# Fitting a nanobody to a helical face of a Toprim domain-containing protein

How does a binder cover a surface where charged, polar and greasy groups sit side by side? This site on a Toprim domain-containing protein combines a helix with neighbouring loops and a strand. A nanobody must cover its nonpolar patches while offering partners to the polar groups it takes out of water.

Target sequence: MRRNLLITETTMKGKGSQKQARLERLKNEIVDYVATTPGASAADIVAFLSNERKMRNHGLTTRKVGLFIPRYLSEMINFRLDSSTGKRIYHLAS

Starting nanobody: EVQLVESGGGVVQPGGSLRLSCVASRIIVSKRHMAWYRQTPGNQRDWLATITNRDRIAYADSVKGRFTVSRDNAKNTVYLQMNSLRPEDTALYYCRDIIKSYWGQGTLVTVSS

Every structure and outcome here is computed, with no affinity measured. Residues are numbered sequentially along each chain, without an antibody numbering scheme. Each variant is built on and compared with the running best, and its mutations carry forward only if predicted binding improves.

## The CDR loops along the helix

What does K100G do in CDR3, where binder Lys100 has no steady target contact? Predicted binding is improved, and this variant becomes the running best. Gly100 makes no steady contact either. Elsewhere, binder His33 gains a hydrogen bond to target Asn28, binder Arg56 meets target Phe48 and binder Ile99 meets target Lys27, while binder Arg54 loses its salt bridge to target Glu29. Glycine may let the loop settle differently.

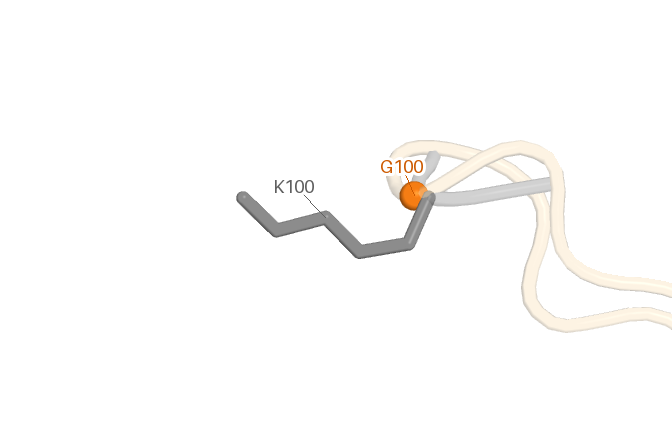
K100G, with no target residue near enough to draw; close-ups show old side chains in gray, new ones in orange and target residues in blue. Dashes in these pictures mark polar contacts in a single prediction; some don't hold up in repeat predictions, and the text doesn't count them.

How does CDR2 take N53S with R56Y? Binder Asn53 only grazes target Asn28 and Asp32, while Arg56 forms a salt bridge with Asp32, hydrogen-bonds to its backbone and to Thr36, and lies against Thr36 and Phe48. Predicted binding is greatly reduced. No reliable binding arrangement emerges. Losing the arginine's network is the likelier cause, though the mutations are not separated.

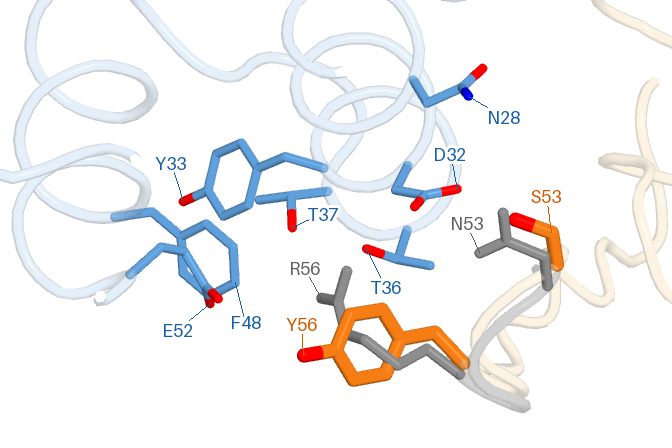
N53S and R56Y, with target residues including Asn28, Asp32, Thr36 and Phe48.

What if I98L and I99L are made together? Binder Ile98 rests on target Val31, Met76 and Leu92, and Ile99 on Lys27, Asn28 and Val31. The predicted effect is strongly negative. Leu99 keeps its partners, but Leu98 loses Met76. Binder Thr50 also loses its hydrogen bond to the target Ala35 backbone, while Thr52 gains one to Asp32. Leucine branches farther from the backbone than isoleucine, so shape may matter here.

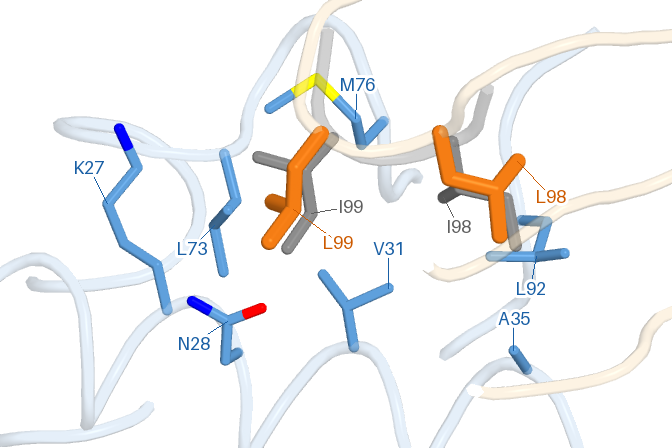
I98L and I99L, with target residues including Lys27, Val31, Met76 and Leu92.

What comes of K31Q and I57T, at two binder positions without steady target contacts? Predicted binding is reduced. Gln31 stays clear of the target and Thr57 just brushes target Thr36. Binder Thr50 loses its bond to target Ala35 and Arg56 leaves Phe48, although Thr52 and Arg54 gain contacts. The effect seems indirect and cannot be assigned to either mutation.

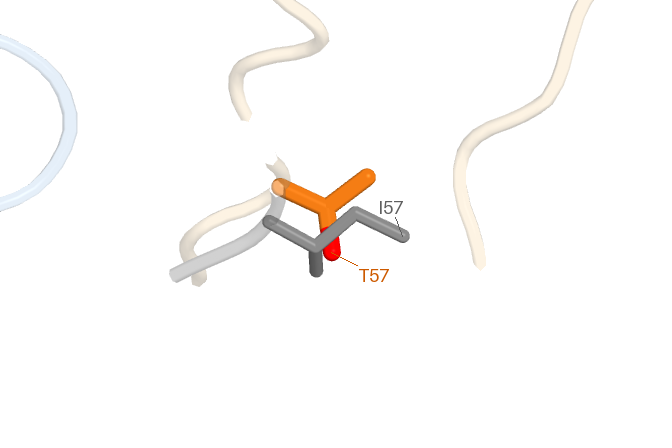
I57T, with no target residue near enough to draw.

## The acidic patch and CDR3

What does R56K alone do to the binder arginine's network with target Asp32, Thr36 and Phe48? Predicted binding is sharply reduced. Lys56 keeps the Asp32 salt bridge but none of the other contacts, and binder Thr50 again loses its Ala35 bond as Thr52 gains one to Asp32. Charge alone appears insufficient: arginine's flat guanidinium group can serve several partners at once.

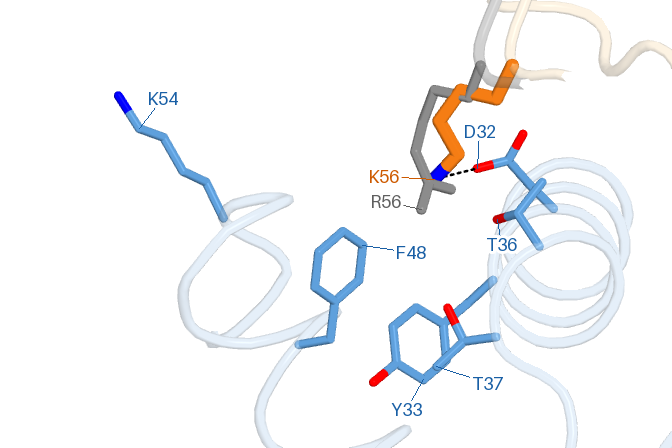
R56K, with target residues including Asp32, Tyr33, Thr36 and Phe48.

How does R54E fare alongside I99F? Binder Arg54 now only skims target Asp32, and Ile99 sits against Lys27, Asn28 and Val31. The predicted effect is negative. Glu54 brings a like charge close to target Glu29 and Asp32, and Phe99 retains only Lys27. Repulsion and poorer packing could both contribute.

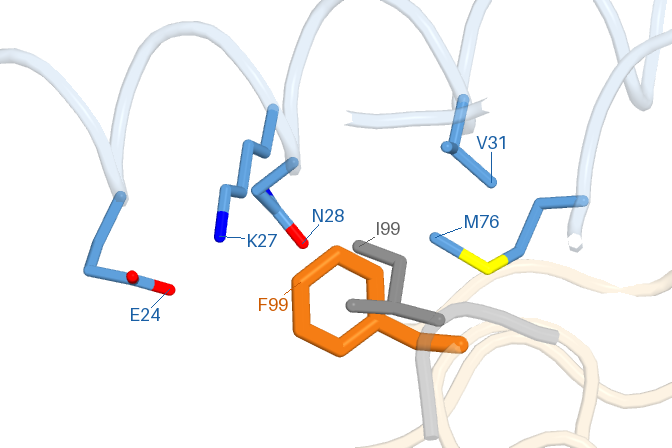
I99F, with target residues including Lys27, Asn28 and Val31.

What about R54K with S101N, where binder Arg54 and Ser101 lightly touch target Asp32 and Glu75, respectively? Predicted binding is improved, and both mutations join the running best. Lys54 grazes target Glu29 and Asp32, and Asn101 grazes Glu75 and Met76. Such faint contacts do not explain the gain or show which mutation supplies it.

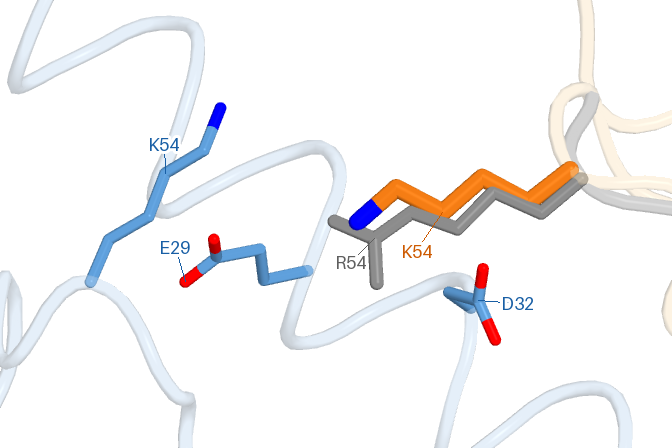
R54K, with target residues including Glu29 and Asp32.

What happens with R96K and I99R? Binder Arg96 hydrogen-bonds to the backbone of target Glu75 and Ala93, while Ile99 covers Lys27, Asn28 and Val31. The predicted effect is heavily negative. Lys96 loses both bonds. Arg99 gains a salt bridge to target Glu24 and a hydrogen bond to Asn28, but leaves Val31 and places its charge near Lys27. The new polar contacts apparently cannot repay these losses.

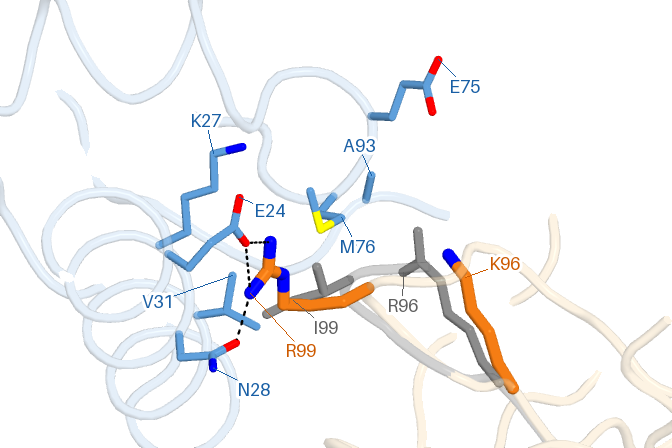
R96K and I99R, with target residues including Glu24, Lys27, Glu75 and Ala93.

## Around target Asp32, Ala35 and Thr36

How does the interface respond to two tyrosines, R56Y and I98Y? Binder Arg56 bonds to target Asp32 and Thr36, and Ile98 lies on Val31, Met76 and Leu92. Predicted binding is greatly reduced, and the model finds no convincing placement for the nanobody. Tyrosine cannot form the salt bridge and may be too bulky at position 98; either could be responsible.

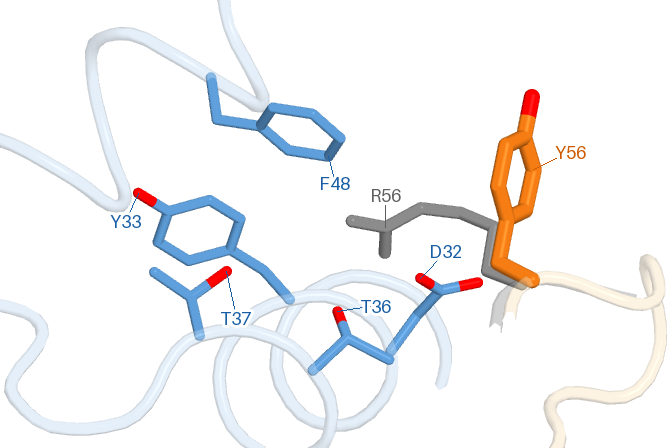
R56Y laid onto the earlier design's pose, with target residues including Asp32, Thr36 and Phe48.

And R56H alone, replacing the same binder arginine at target Asp32 and Thr36? Predicted binding is reduced. His56 makes a hydrogen bond to Asp32, but the salt bridge and the Thr36 contacts disappear. Histidine is shorter and mostly uncharged, so it probably cannot span both partners.

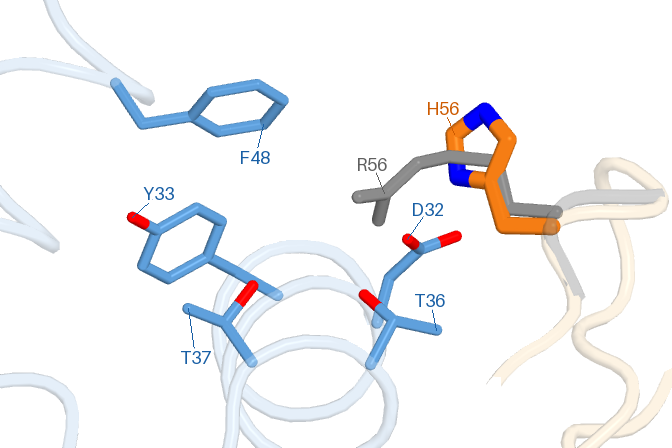
R56H, with target residues including Asp32, Tyr33 and Thr36.

What follows from H33M with A58V? Binder His33 in CDR1 hydrogen-bonds to the target Asn28 backbone and leans on Val31 and Asp32, while binder Ala58 touches Thr36. The predicted effect is strongly negative. The complex has no trustworthy pose to inspect. Methionine cannot reproduce the histidine's hydrogen bond, and valine may crowd Thr36, but neither explanation is tested separately.

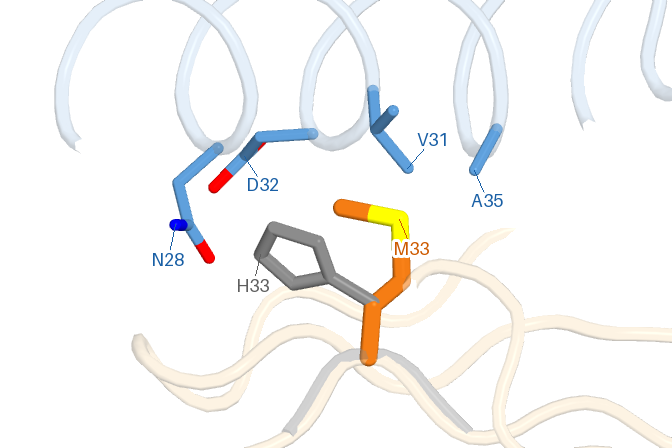
H33M laid onto the earlier design's pose, with target Asn28, Val31, Asp32 and Ala35.

What do T50F and K54Y do? Binder Thr50 nestles against target Ala35 and hydrogen-bonds to its backbone, while binder Lys54 only brushes Glu29 and Asp32. Predicted binding is much reduced, again without a dependable pose. Phenylalanine removes a hydroxyl and adds bulk close to the helix, a plausible cause, though Tyr54 may share the blame.

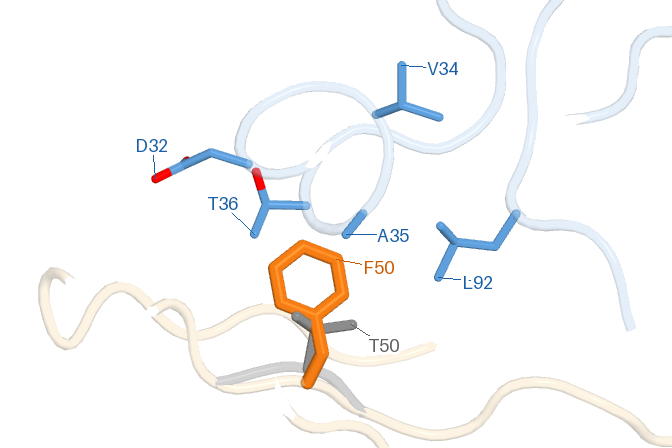
T50F laid onto the earlier design's pose, with target residues including Ala35, Thr36 and Leu92.

## The hydrophobic patch and the CDR2 edge

What does I99T change, given that binder Ile99 lies across target Lys27, Asn28 and Val31? The predicted effect is large and negative. Thr99 only skims target Asn28 and Met76, and binder Trp47 loses contact with target Leu92. Threonine is branched like isoleucine but smaller and more polar, which suggests this spot needs more nonpolar bulk.

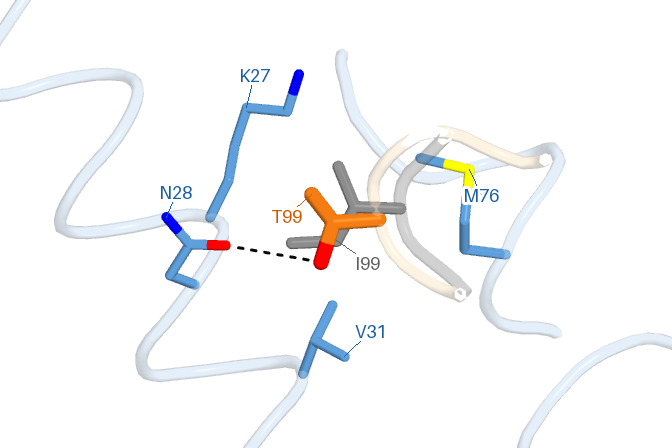
I99T, with target Lys27, Asn28, Val31 and Met76.

How do T50L and I98L fare together? Binder Thr50 holds target Ala35, and Ile98 spans Val31, Met76 and Leu92. Predicted binding is sharply reduced. Leu50 trades Ala35 for Leu92, and Leu98 keeps only Met76. Binder Arg56 and Ala58 lose contacts with target Thr36, and framework Tyr37 loses its bond to the target Ala93 backbone. Such scattered losses suggest the whole nanobody shifts.

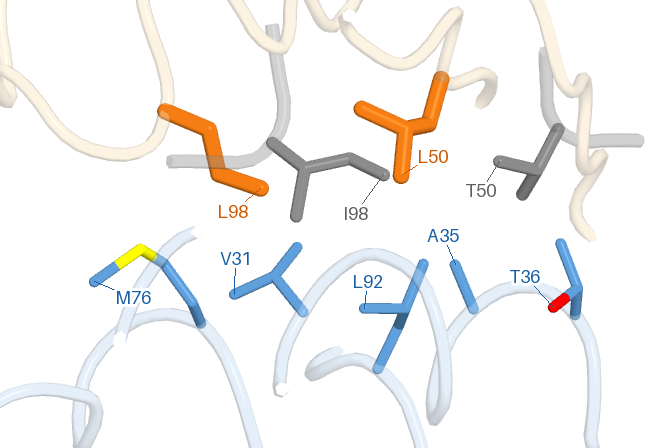
T50L and I98L, with target residues including Val31, Ala35, Met76 and Leu92.

What does A58G do by removing the binder methyl group that rests on target Thr36? The predicted effect is positive, and Gly58 enters the running best. It has only a glancing contact with Thr36. Extra room or backbone flexibility may help CDR2 settle, but no new contact accounts for the gain.

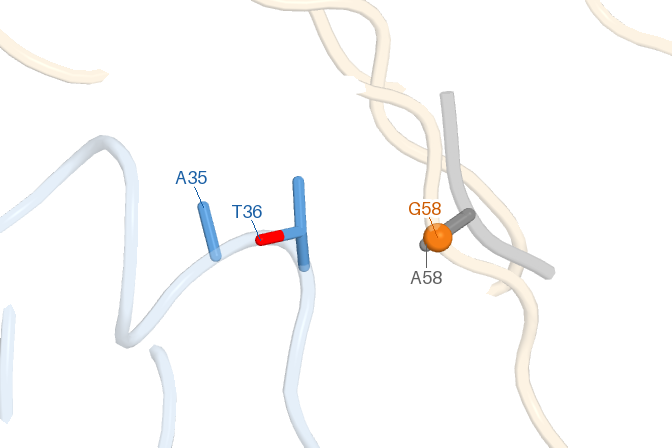
A58G, with target Ala35 and Thr36.

What about I99L by itself, where binder Ile99 meets target Lys27, Asn28 and Val31? Predicted binding is essentially unchanged, so the running best stays. Leu99 keeps all three partners, although binder Lys54 loses a salt bridge to target Glu52. This points to I98L as the likelier culprit in the earlier I98L and I99L pair, though the background has since changed.

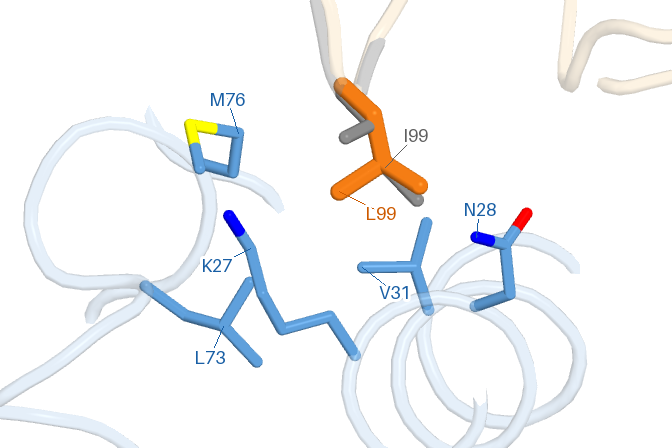
I99L, with target residues including Lys27, Asn28 and Val31.

And K54S combined with I99L? Binder Lys54 forms that salt bridge to target Glu52, and Ile99 has the same three partners. Predicted binding is improved, and both mutations are kept. Ser54 hydrogen-bonds to target Asp32 and Arg53, while Leu99 preserves the packing. Since I99L alone is neutral on this background, the gain probably comes from serine, whose small, neutral side chain suits a spot between opposite charges.

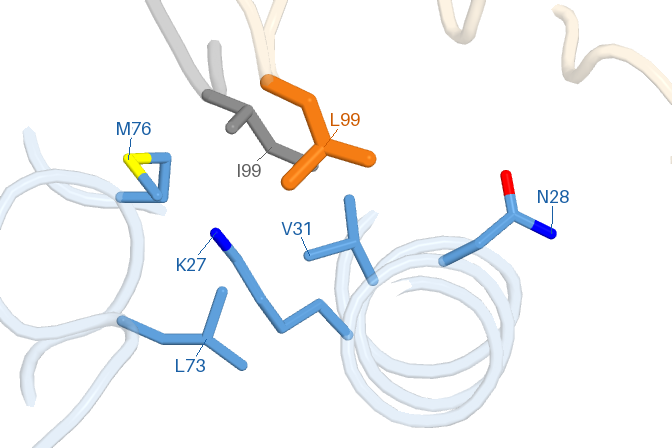
I99L as made alongside K54S, with target residues including Lys27, Asn28 and Val31.

## The whole interface

The overall best design carries R54S, A58G, I99L, K100G and S101N relative to the start. Its predicted binding is greatly improved, and its interface is modelled with confidence.

Final nanobody: EVQLVESGGGVVQPGGSLRLSCVASRIIVSKRHMAWYRQTPGNQRDWLATITNSDRIGYADSVKGRFTVSRDNAKNTVYLQMNSLRPEDTALYYCRDILGNYWGQGTLVTVSS

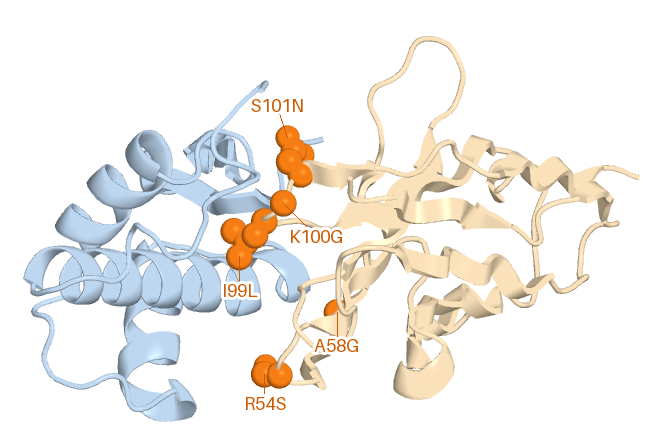
The final complex, with the target in pale blue, the binder in pale orange and side chains that differ from the start as orange spheres.

So what does this target want? The predictions favor arginine at binder position 56, linking target Asp32 and Thr36 while packing against Tyr33 and Phe48. They also favor aliphatic side chains over target Val31: isoleucine at 98, reaching Met76 and Leu92, and isoleucine or leucine at 99.

Binder His33, Thr50 and Arg96 hydrogen-bond to the target backbone and look worth keeping, although each is only replaced alongside another mutation. Framework Tyr37, Trp47 and Trp103 extend the interface to target Pro38 and Leu92 through Ser94. Small residues are favored at the binder's edges, with serine at 54 and glycine at 58 and 100.

The predictions argue against lysine or histidine at binder position 56 and threonine at 99. Paired mutations also caution against bulk at 50, leucine or tyrosine at 98, phenylalanine or arginine at 99, and a negative charge at 54 beside target Glu29 and Asp32.